# Antibody Fv substitutions against a *Mariniphaga sediminis* T9SS protein

The target was the T9SS C-terminal target domain-containing protein of *Mariniphaga sediminis*.

Target sequence: MVFFSSASQKIQMRANDQDGTMAVSLFSPGGQLVRQNTLRSTGRNGLVDIFCTRGLSPGLYLVAIEMEKEIQCSKIVIFK

Starting Fv (heavy chain H: and light chain L:, each numbered sequentially): VH: EVQLVESGGGLVQPGGSLRLSCAASGYDYNVGAMHWVRQAPGKGLEWVGYNYPAIDISNYNEKFKGRFTISSDKSKNTAYLQMNSLRAEDTAVYYCSRQELLGNIFYWGQGTLVTVSS VL: DIQMTQSPSSLSASVGDRVTITCRASQASSNNRAWYQQKPGKAPKLLIYSTSSLHTGVPSRFSGSGSGTDFTLTISSLQPEDFATYYCQEDYNFRLTFGQGTKVEIK

Here is the predicted structure of the unmutated complex.
């Protein structure tokens, strides 16, 4: 699950039991790729920071998470 | 095995339009980005833009914005490059190239030639 | 906008020579750097990805290195099939930039 934390100004993911490398991408409301990162999921439960949202305008963003054979997409509202 | 096959190139008059296709196979089309890159005769490689099929977003080199449109048809595993208002300087071989994000590996088609001439 | 300066634009070398081709980016941006070989009438062939990783099937005489703004392709012992044009590439947020190319010719 992917969500925005206004308190920390971060986009976070709840890590589950899947272990592996992920490519994460953040698209702005205008469709521009504004952040991209490669993360390793450890399979431990908990919150993983995937993007810092400082310097980003409020609005609706798209998060894409790619794993070796699959992709997950989420809409996230960023606000201050 | 990843395979990319471009088609749709040919001779077109200045001011004309042409749509190129890139048929993809050997992987889940929704995973990764699809780029278009061109090469004018005797010149280097020039990035045109990409489509990210998973969320159907396209972005362009500013040089081509407004004249070229990049899209995908996921049901056919096919990317498209629609070129409008063509000029002689658009004469080039056009390649599609699939970017695999986890390794940052690029796979290339063989290219299709577009000639813009009276 | 990242500018890529590739040097030299051409070079002449003999079979067995050590060849080094350099690219300089205008800014230090990422590790997403690649090198391609291209022969006339053919699509670019990927040699090196992620700055220094050798692509499957590429001979071990090819190597890539670099950090910051500068990165290089080295051919340790040039072979007859290596006479071609070489391009560097950078990927920044899915936006691709290519060097101008280096033509490697037989001396």
């Amino acid at each position: 699950m992917v969500f925005f934390s206004s308190a920390s100004q971060k986009i976070q993911m709840r890590a589950n039991d899947q272990d592996g490398t992920m490519a994460v991408s953040l698209f702005s409301p205008g469709g521009q790729l504004v952040r991209q990162n490669t993360l390793r999921s450890t399979g431990r439960n908990g919150l993983v920071d995937i993007f810092c949202t400082r310097g980003l305008s409020p609005g609706l963003y798209l998060v894409a998470i790619e794993m070796e054979k699959e992709i997950q997409c989420s809409k996230i509202v960023i606000f201050k | 095995e990843v395979q990319l096959v471009e088609s749709g190139g040919g001779l077109v008059q200045p001011g004309g339009s042409l749509r190129l296709s890139c048929a993809a196979s050997g992987y889940d089309y929704n995973v990764g980005a699809m780029h278009w890159v061109r090469q004018a005769p005797g010149k280097g490689l020039e990035w045109v833009g990409y489509n990210y099929p998973a969320i159907d977003i396209s972005n362009y080199n500013e040089k081509f914005k407004g004249r070229f449109t990049i899209s995908s048809d996921k049901s056919k595993n096919t990317a498209y490059l629609q070129m409008n208002s063509l000029r002689a300087e658009d004469t080039a071989v056009y390649y599609c190239s699939r970017q695999e994000l986890l390794g940052n590996i690029f796979y290339w088609g063989q290219g299709t030639l577009v000639t813009v001439s009276s | 906008d990242i500018q890529m300066t590739q040097s030299p634009s051409s070079l002449s070398a003999s079979v067995g020579d050590r060849v080094t081709i350099t690219c300089r980016a205008s800014q230090a941006s990422s590790n997403n750097r690649a090198w391609y070989q291209q022969k006339p009438g053919k699509a670019p062939k990927l040699l090196i990805y992620s700055t220094s990783s050798l692509h499957t099937g590429v001979p071990s005489r090819f190597s890539g290195s670099g950090s910051g703004t500068d990165f290089t392709l080295t051919i340790s012992s040039l072979q007859p099939e290596d006479f071609a044009t070489y391009y560097c590439q950078e990927d920044y947020n899915f936006r691709l930039t290519f060097g101008q190319g280096t033509k490697v010719e037989i001396k």

All structures and effects were predicted by computation, and none was measured experimentally.

## Heavy-chain contacts with the target strands

The mutant combining H:G32→L and H:L102→F was a far poorer predicted binder than the starting design. H:G32 in CDR-H1 had hydrogen-bonded through its backbone to target E66, and H:L102 in CDR-H3 had rested against target T21, M22, A23, M67 and E68. Both substitutions added bulk and may have crowded the interface, although no reliable complex was modelled.

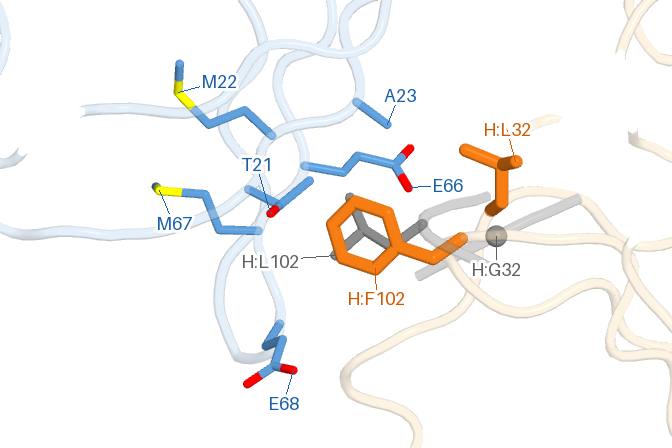
H:L102→F and H:G32→L near target T21, A23, E66 and M67, with old side chains in gray, new ones in orange and target residues in blue. Only one of the repeated predictions is pictured each time, with dashes for its possible hydrogen bonds; the description keeps to bonds found in a majority of the models.

H:Y52→N with H:I57→M, both in CDR-H2, was expected to reduce affinity sharply. The tyrosine had covered target F27, A64 and I71 and hydrogen-bonded to target E66, while the isoleucine lay against target F27 and G31. The mutant's binding mode was uncertain, but a short, polar asparagine would be unlikely to replace the ring's packing.

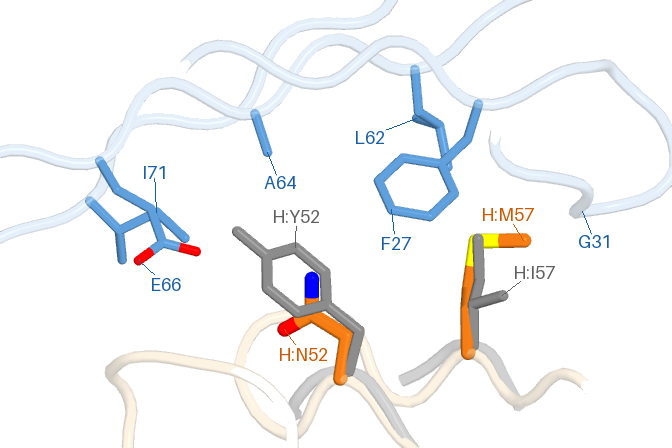
H:I57→M and H:Y52→N overlaid on the earlier pose, with target F27, G31, E66 and I71.

Predicted binding was essentially unchanged by H:V31→N and H:A54→I, which were not retained. The valine's contact with target E70 gave way to glancing contacts with target E66 and I71. The isoleucine met target I71 as the alanine had, while H:Y52 lost touch with that residue, suggesting that packing had merely been redistributed.

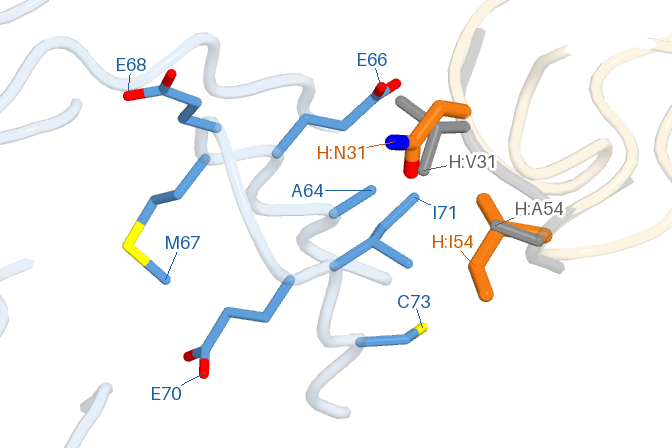
H:V31→N and H:A54→I beside target E66, E70 and I71.

The mutant carrying H:V31→Q and H:Y50→L scored far below the starting design. The glutamine left target E70, hydrogen-bonded to the backbone of target M67 and E68, and touched target I71. The leucine lost the tyrosine's marginal contacts with target F27 and L33. H:Y52 also separated from target I71, and H:N59 lost its hydrogen bond to target Q32, so the new bonds apparently did not offset the wider disturbance.

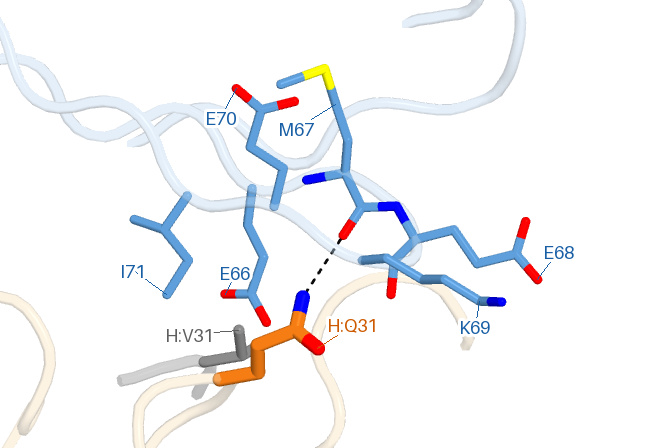
H:V31→Q beside target M67, E68, E70 and I71.

## CDR-L3 and the hydrophobic contacts of the heavy chain

H:A54→H together with L:N93→L was predicted to be beneficial. In CDR-L3, the asparagine had contacted only target L33, whereas the leucine extended along target L33, V34 and R35. The histidine kept the contact with target I71, which H:Y52 lost. Broader nonpolar packing by the leucine was a plausible explanation, though it was not tested alone. This mutant became the running best.

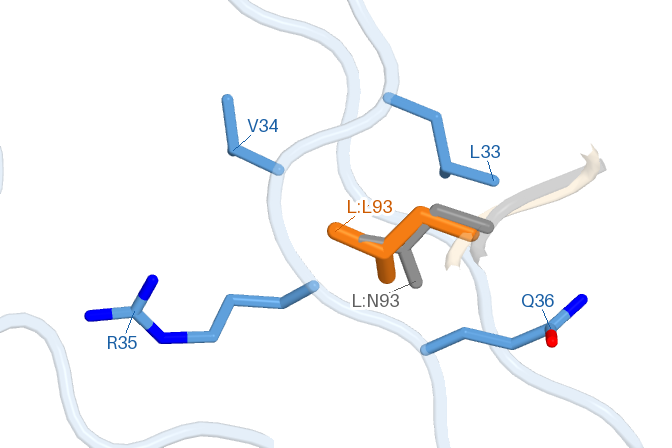
L:N93→L alongside target L33, V34, R35 and Q36.

Predicted binding was reduced by H:L102→H and L:F94→L. Of the contacts made by H:L102 with target T21, M22, A23 and M67, the histidine kept only T21. In the light chain, leucine retained the phenylalanine's contact with target L33 but not Q36. H:Y52 regained target I71, which seemingly did not compensate for the thinner packing at the substituted sites.

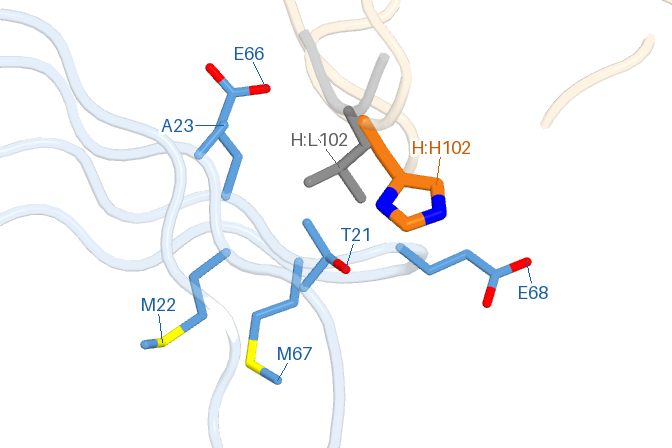
H:L102→H near target T21, M22, A23 and M67.

The mutant with H:I55→L and L:F94→M was a better predicted binder and became the running best. H:L55 kept the isoleucine's contacts with target F27 and C73 and also reached L62, suggesting that leucine's branching suited this hydrophobic patch. The methionine touched target L33 but not Q36, and H:L101 lost target A23. Thus the phenylalanine's contact with target Q36 appeared dispensable.

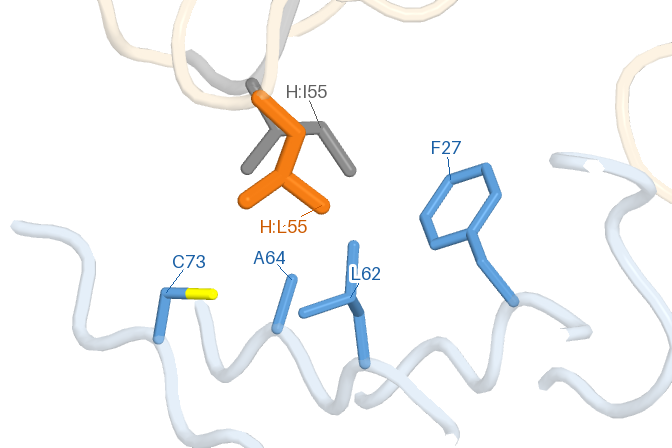
H:I55→L against target F27, L62 and C73.

## CDR-H2 and the surface around target F27

H:Y52→R with H:L101→F was predicted to be strongly deleterious. The tyrosine had lain over target F27, A64 and I71, and the CDR-H3 leucine against target E66. No dependable pose emerged. Despite the nearby glutamate, arginine may have been ill suited to this mostly nonpolar surface, and the larger phenylalanine may also have interfered.

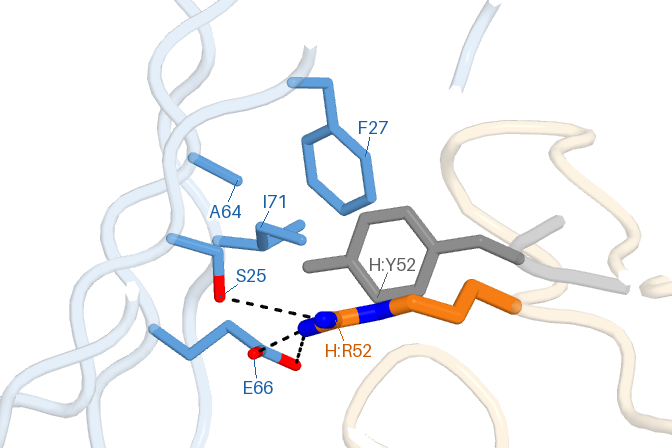
H:Y52→R near target F27, A64, E66 and I71.

H:V31→F and H:L55→D were together expected to reduce affinity greatly. H:V31 had contacted target E70, and H:L55 had occupied the patch formed by target F27, L62 and C73. The complex could not be modelled with confidence, but placing a carboxylate against these hydrophobic residues would probably cost hydration without providing a charged partner.

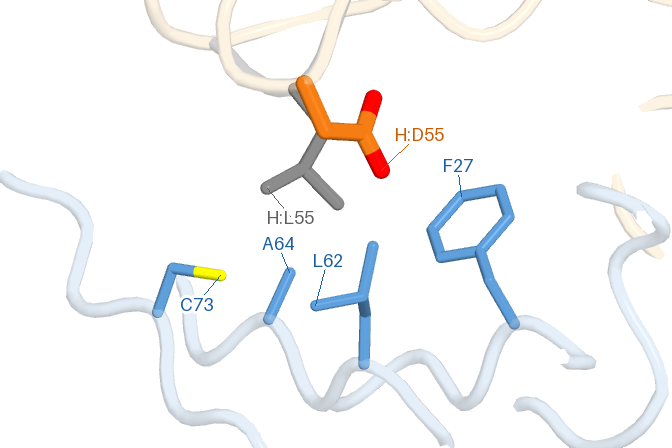
H:L55→D overlaid on the earlier pose, with target F27, L62 and C73.

A mutant combining H:Y50→F, H:L55→A, H:N59→I and L:R95→S scored far below the running best. H:Y50 had only grazed target F27 and L33, but H:L55 had packed against target F27, L62 and C73. H:N59 had hydrogen-bonded to the backbone of target G31 and, like L:R95, to target Q32. The pose was unresolved, and lost hydrophobic bulk and lost polar bonds could both have contributed.

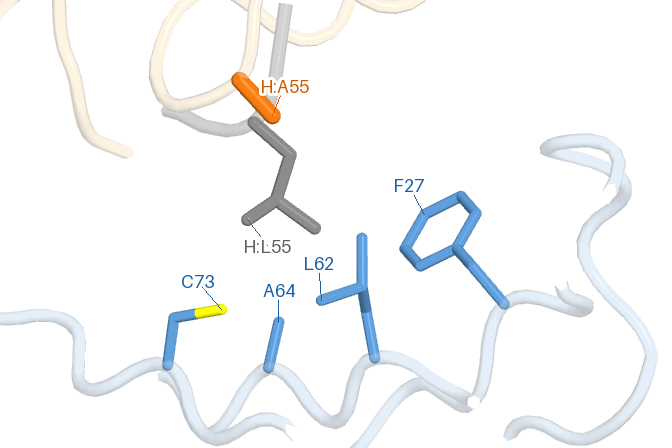
H:L55→A overlaid on the earlier pose, with target F27, L62 and C73.

Predicted binding was much reduced by H:Y52→S and L:L93→I, and no convincing complex was obtained. Serine lacked the ring that had covered target F27, A64 and I71. Isoleucine preserved hydrophobicity where the leucine had followed target L33 through Q36, but branched closer to the backbone. The loss of the ring was the more drastic chemical change, although the effects were not separated.

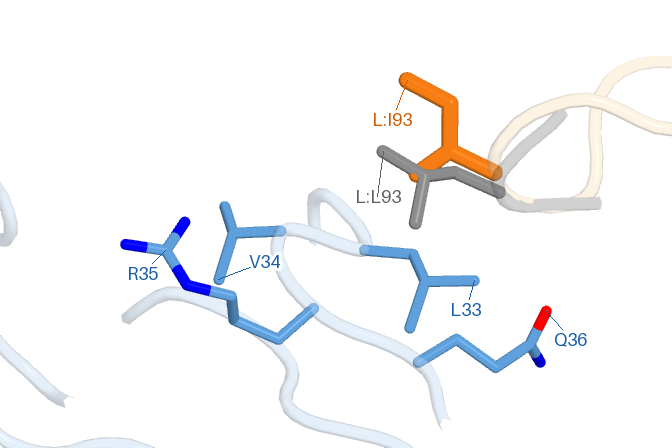
L:L93→I overlaid on the earlier pose, with target L33, V34, R35 and Q36.

## Contacts around the target G31–L33 loop

The pairing of H:I57→T and H:L102→Y gave a far poorer predicted binder. The threonine kept the isoleucine's contact with target G31 but lost F27, and H:N59 no longer bonded to the target G31 backbone. The tyrosine left target T21, M22 and A23 and lay against E66, M67 and E68, suggesting that the ring did not fit the leucine's site.

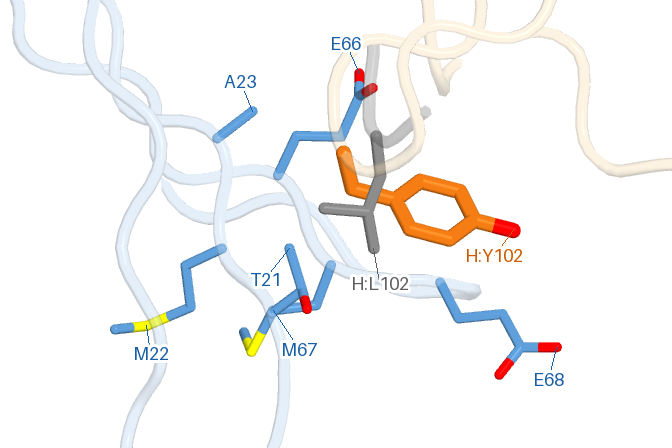
H:L102→Y among target T21, A23, E66, M67 and E68.

L:L93→F with L:R95→N was predicted to be highly deleterious. Phenylalanine covered the same stretch as leucine, target L33 through Q36, but asparagine lost the arginine's hydrogen bond to target Q32. H:N59 also lost its bond to the target G31 backbone, while H:V31 gained contact with target I71. Weaker polar anchoring of this target loop was a likely contributor.

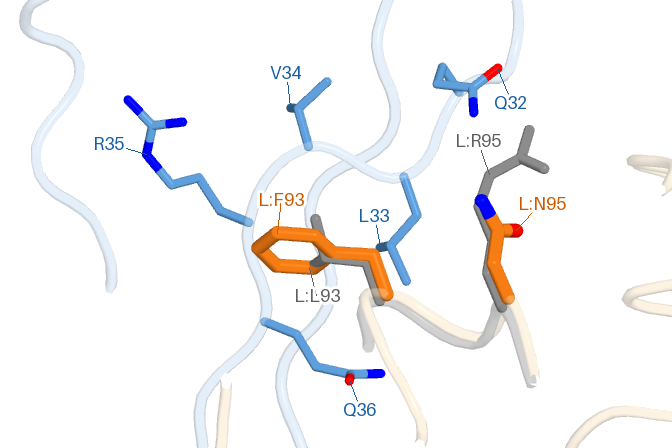
L:L93→F and L:R95→N beside target Q32, L33, V34, R35 and Q36.

The combination of H:Y50→D, H:Y52→L, H:I57→L and L:R95→F was expected to reduce affinity severely. All the replaced heavy-chain residues had touched target F27, H:Y50 only lightly, and L:R95 had bonded to target Q32. The mutant had no well-defined pose. It introduced a charge near hydrophobic residues and removed both the H:Y52 ring and a hydrogen-bond donor, so no single cause could be assigned.

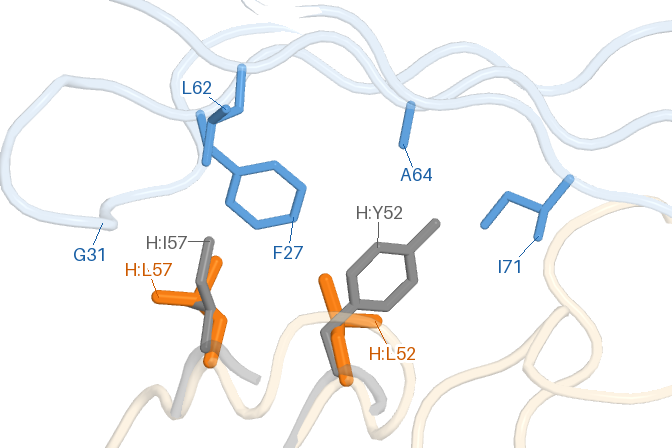
H:Y52→L and H:I57→L overlaid on the earlier pose, with target F27, G31, A64 and I71.

## CDR-H1, CDR-H3 and the target E66–I71 region

Predicted binding was improved by H:D28→N, H:H54→A, H:L102→T and L:H55→Q, giving a new running best. H:D28 had barely reached target K69, whereas the asparagine hydrogen-bonded to its backbone. The restored alanine still touched target I71, as H:V31 now did too. The smaller threonine kept target T21 and M67 but gave up M22 and A23, while neither residue at L:55 in CDR-L2 made a stable target contact. The new hydrogen bond and removal of a negative charge near target E68 and E70 may have helped, but neither was isolated.

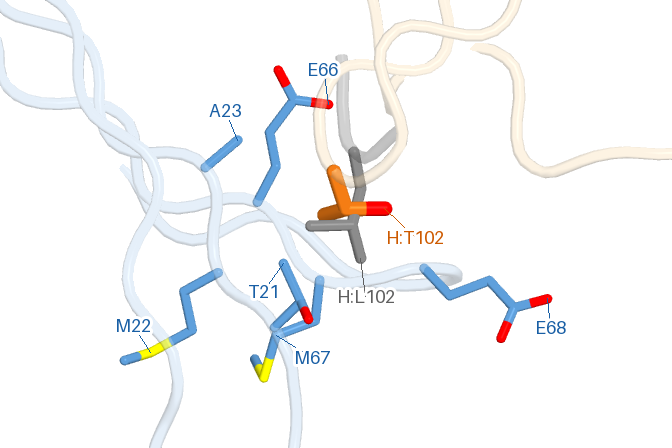
H:L102→T near target T21, M22, A23 and M67.

The mutant bearing H:L101→F, H:T102→E, L:N32→S and L:L93→Q scored far below the running best and could not be placed reliably on the target. H:L101 had contacted target E66, H:T102 target T21 and M67, and L:L93 target L33, V34 and R35. L:N32 in CDR-L1 had only brushed target Q36. A glutamate near the target's acidic residues and a polar replacement for L:L93 were both plausible liabilities.

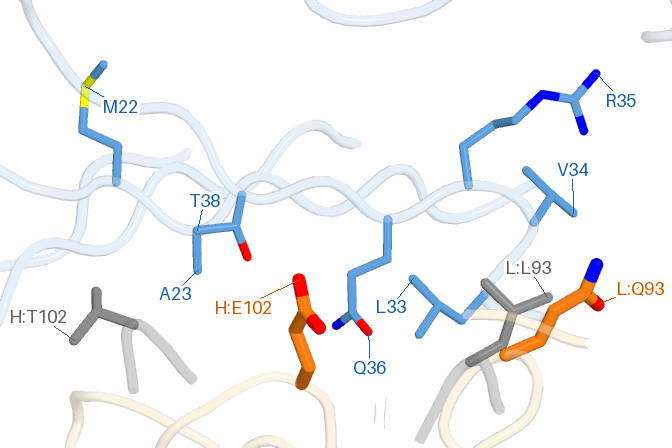
H:T102→E and L:L93→Q overlaid on the earlier pose, with target M22, A23, L33, V34 and R35.

H:V31→K, H:Y52→N, H:A54→H and H:T102→R together produced a much poorer predicted binder with an uncertain pose. H:V31 had contacted target K69, E70 and I71, H:A54 target I71, and H:T102 target T21 and M67. Any attraction between the new basic residues and the target's glutamates apparently did not offset the other changes, notably the removal of H:Y52, with its packing on target F27, A64 and I71 and its bond to E66.

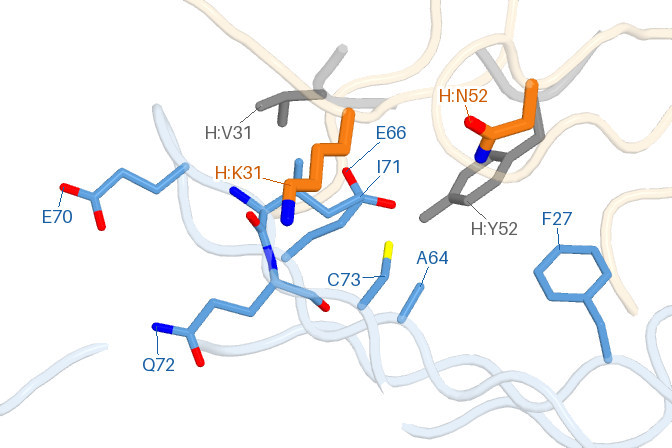
H:V31→K and H:Y52→N overlaid on the earlier pose, with target F27, E66, E70 and I71.

## The interface as a whole

The best design overall carried H:D28→N, H:I55→L, H:L102→T, L:H55→Q, L:N93→L and L:F94→M. It scored far above the starting design, and its interface was predicted with confidence.

Final sequence: VH: EVQLVESGGGLVQPGGSLRLSCAASGYNYNVGAMHWVRQAPGKGLEWVGYNYPALDISNYNEKFKGRFTISSDKSKNTAYLQMNSLRAEDTAVYYCSRQELTGNIFYWGQGTLVTVSS VL: DIQMTQSPSSLSASVGDRVTITCRASQASSNNRAWYQQKPGKAPKLLIYSTSSLQTGVPSRFSGSGSGTDFTLTISSLQPEDFATYYCQEDYLMRLTFGQGTKVEIK

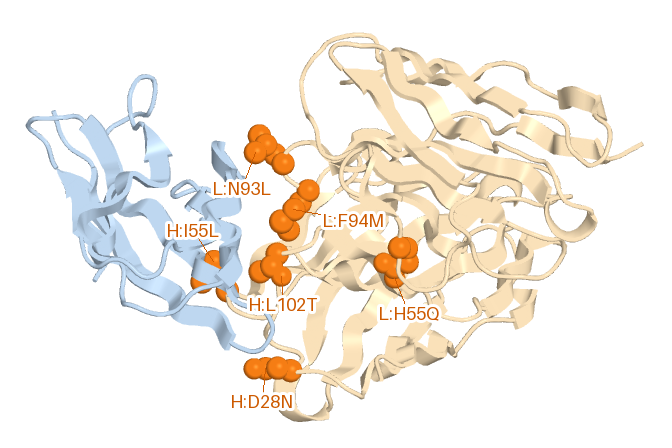
The final complex, with the target in pale blue, the binder in pale orange and side chains differing from the start as orange spheres.

The predictions favored hydrophobic coverage of target F27, L62, A64, I71 and C73, provided by tyrosine at H:52, leucine at H:55 and isoleucine at H:57. They also favored leucine at L:93 along target L33–R35, with methionine accepted at L:94. The preferred polar anchors were H:N59 and L:R95 at target G31 and Q32, H:G32 and H:Y52 at target E66, and H:N28 at the target K69 backbone. Aliphatic H:V31 and H:L101 completed the interface, alanine sufficed at H:54, and threonine or leucine suited H:102.

The predictions disfavored replacing H:Y52 or L:R95, placing a small or acidic residue at H:55, and introducing rings at H:101 or rings or charges at H:102. Because every mutant combined substitutions, these preferences remained inferences about individual positions.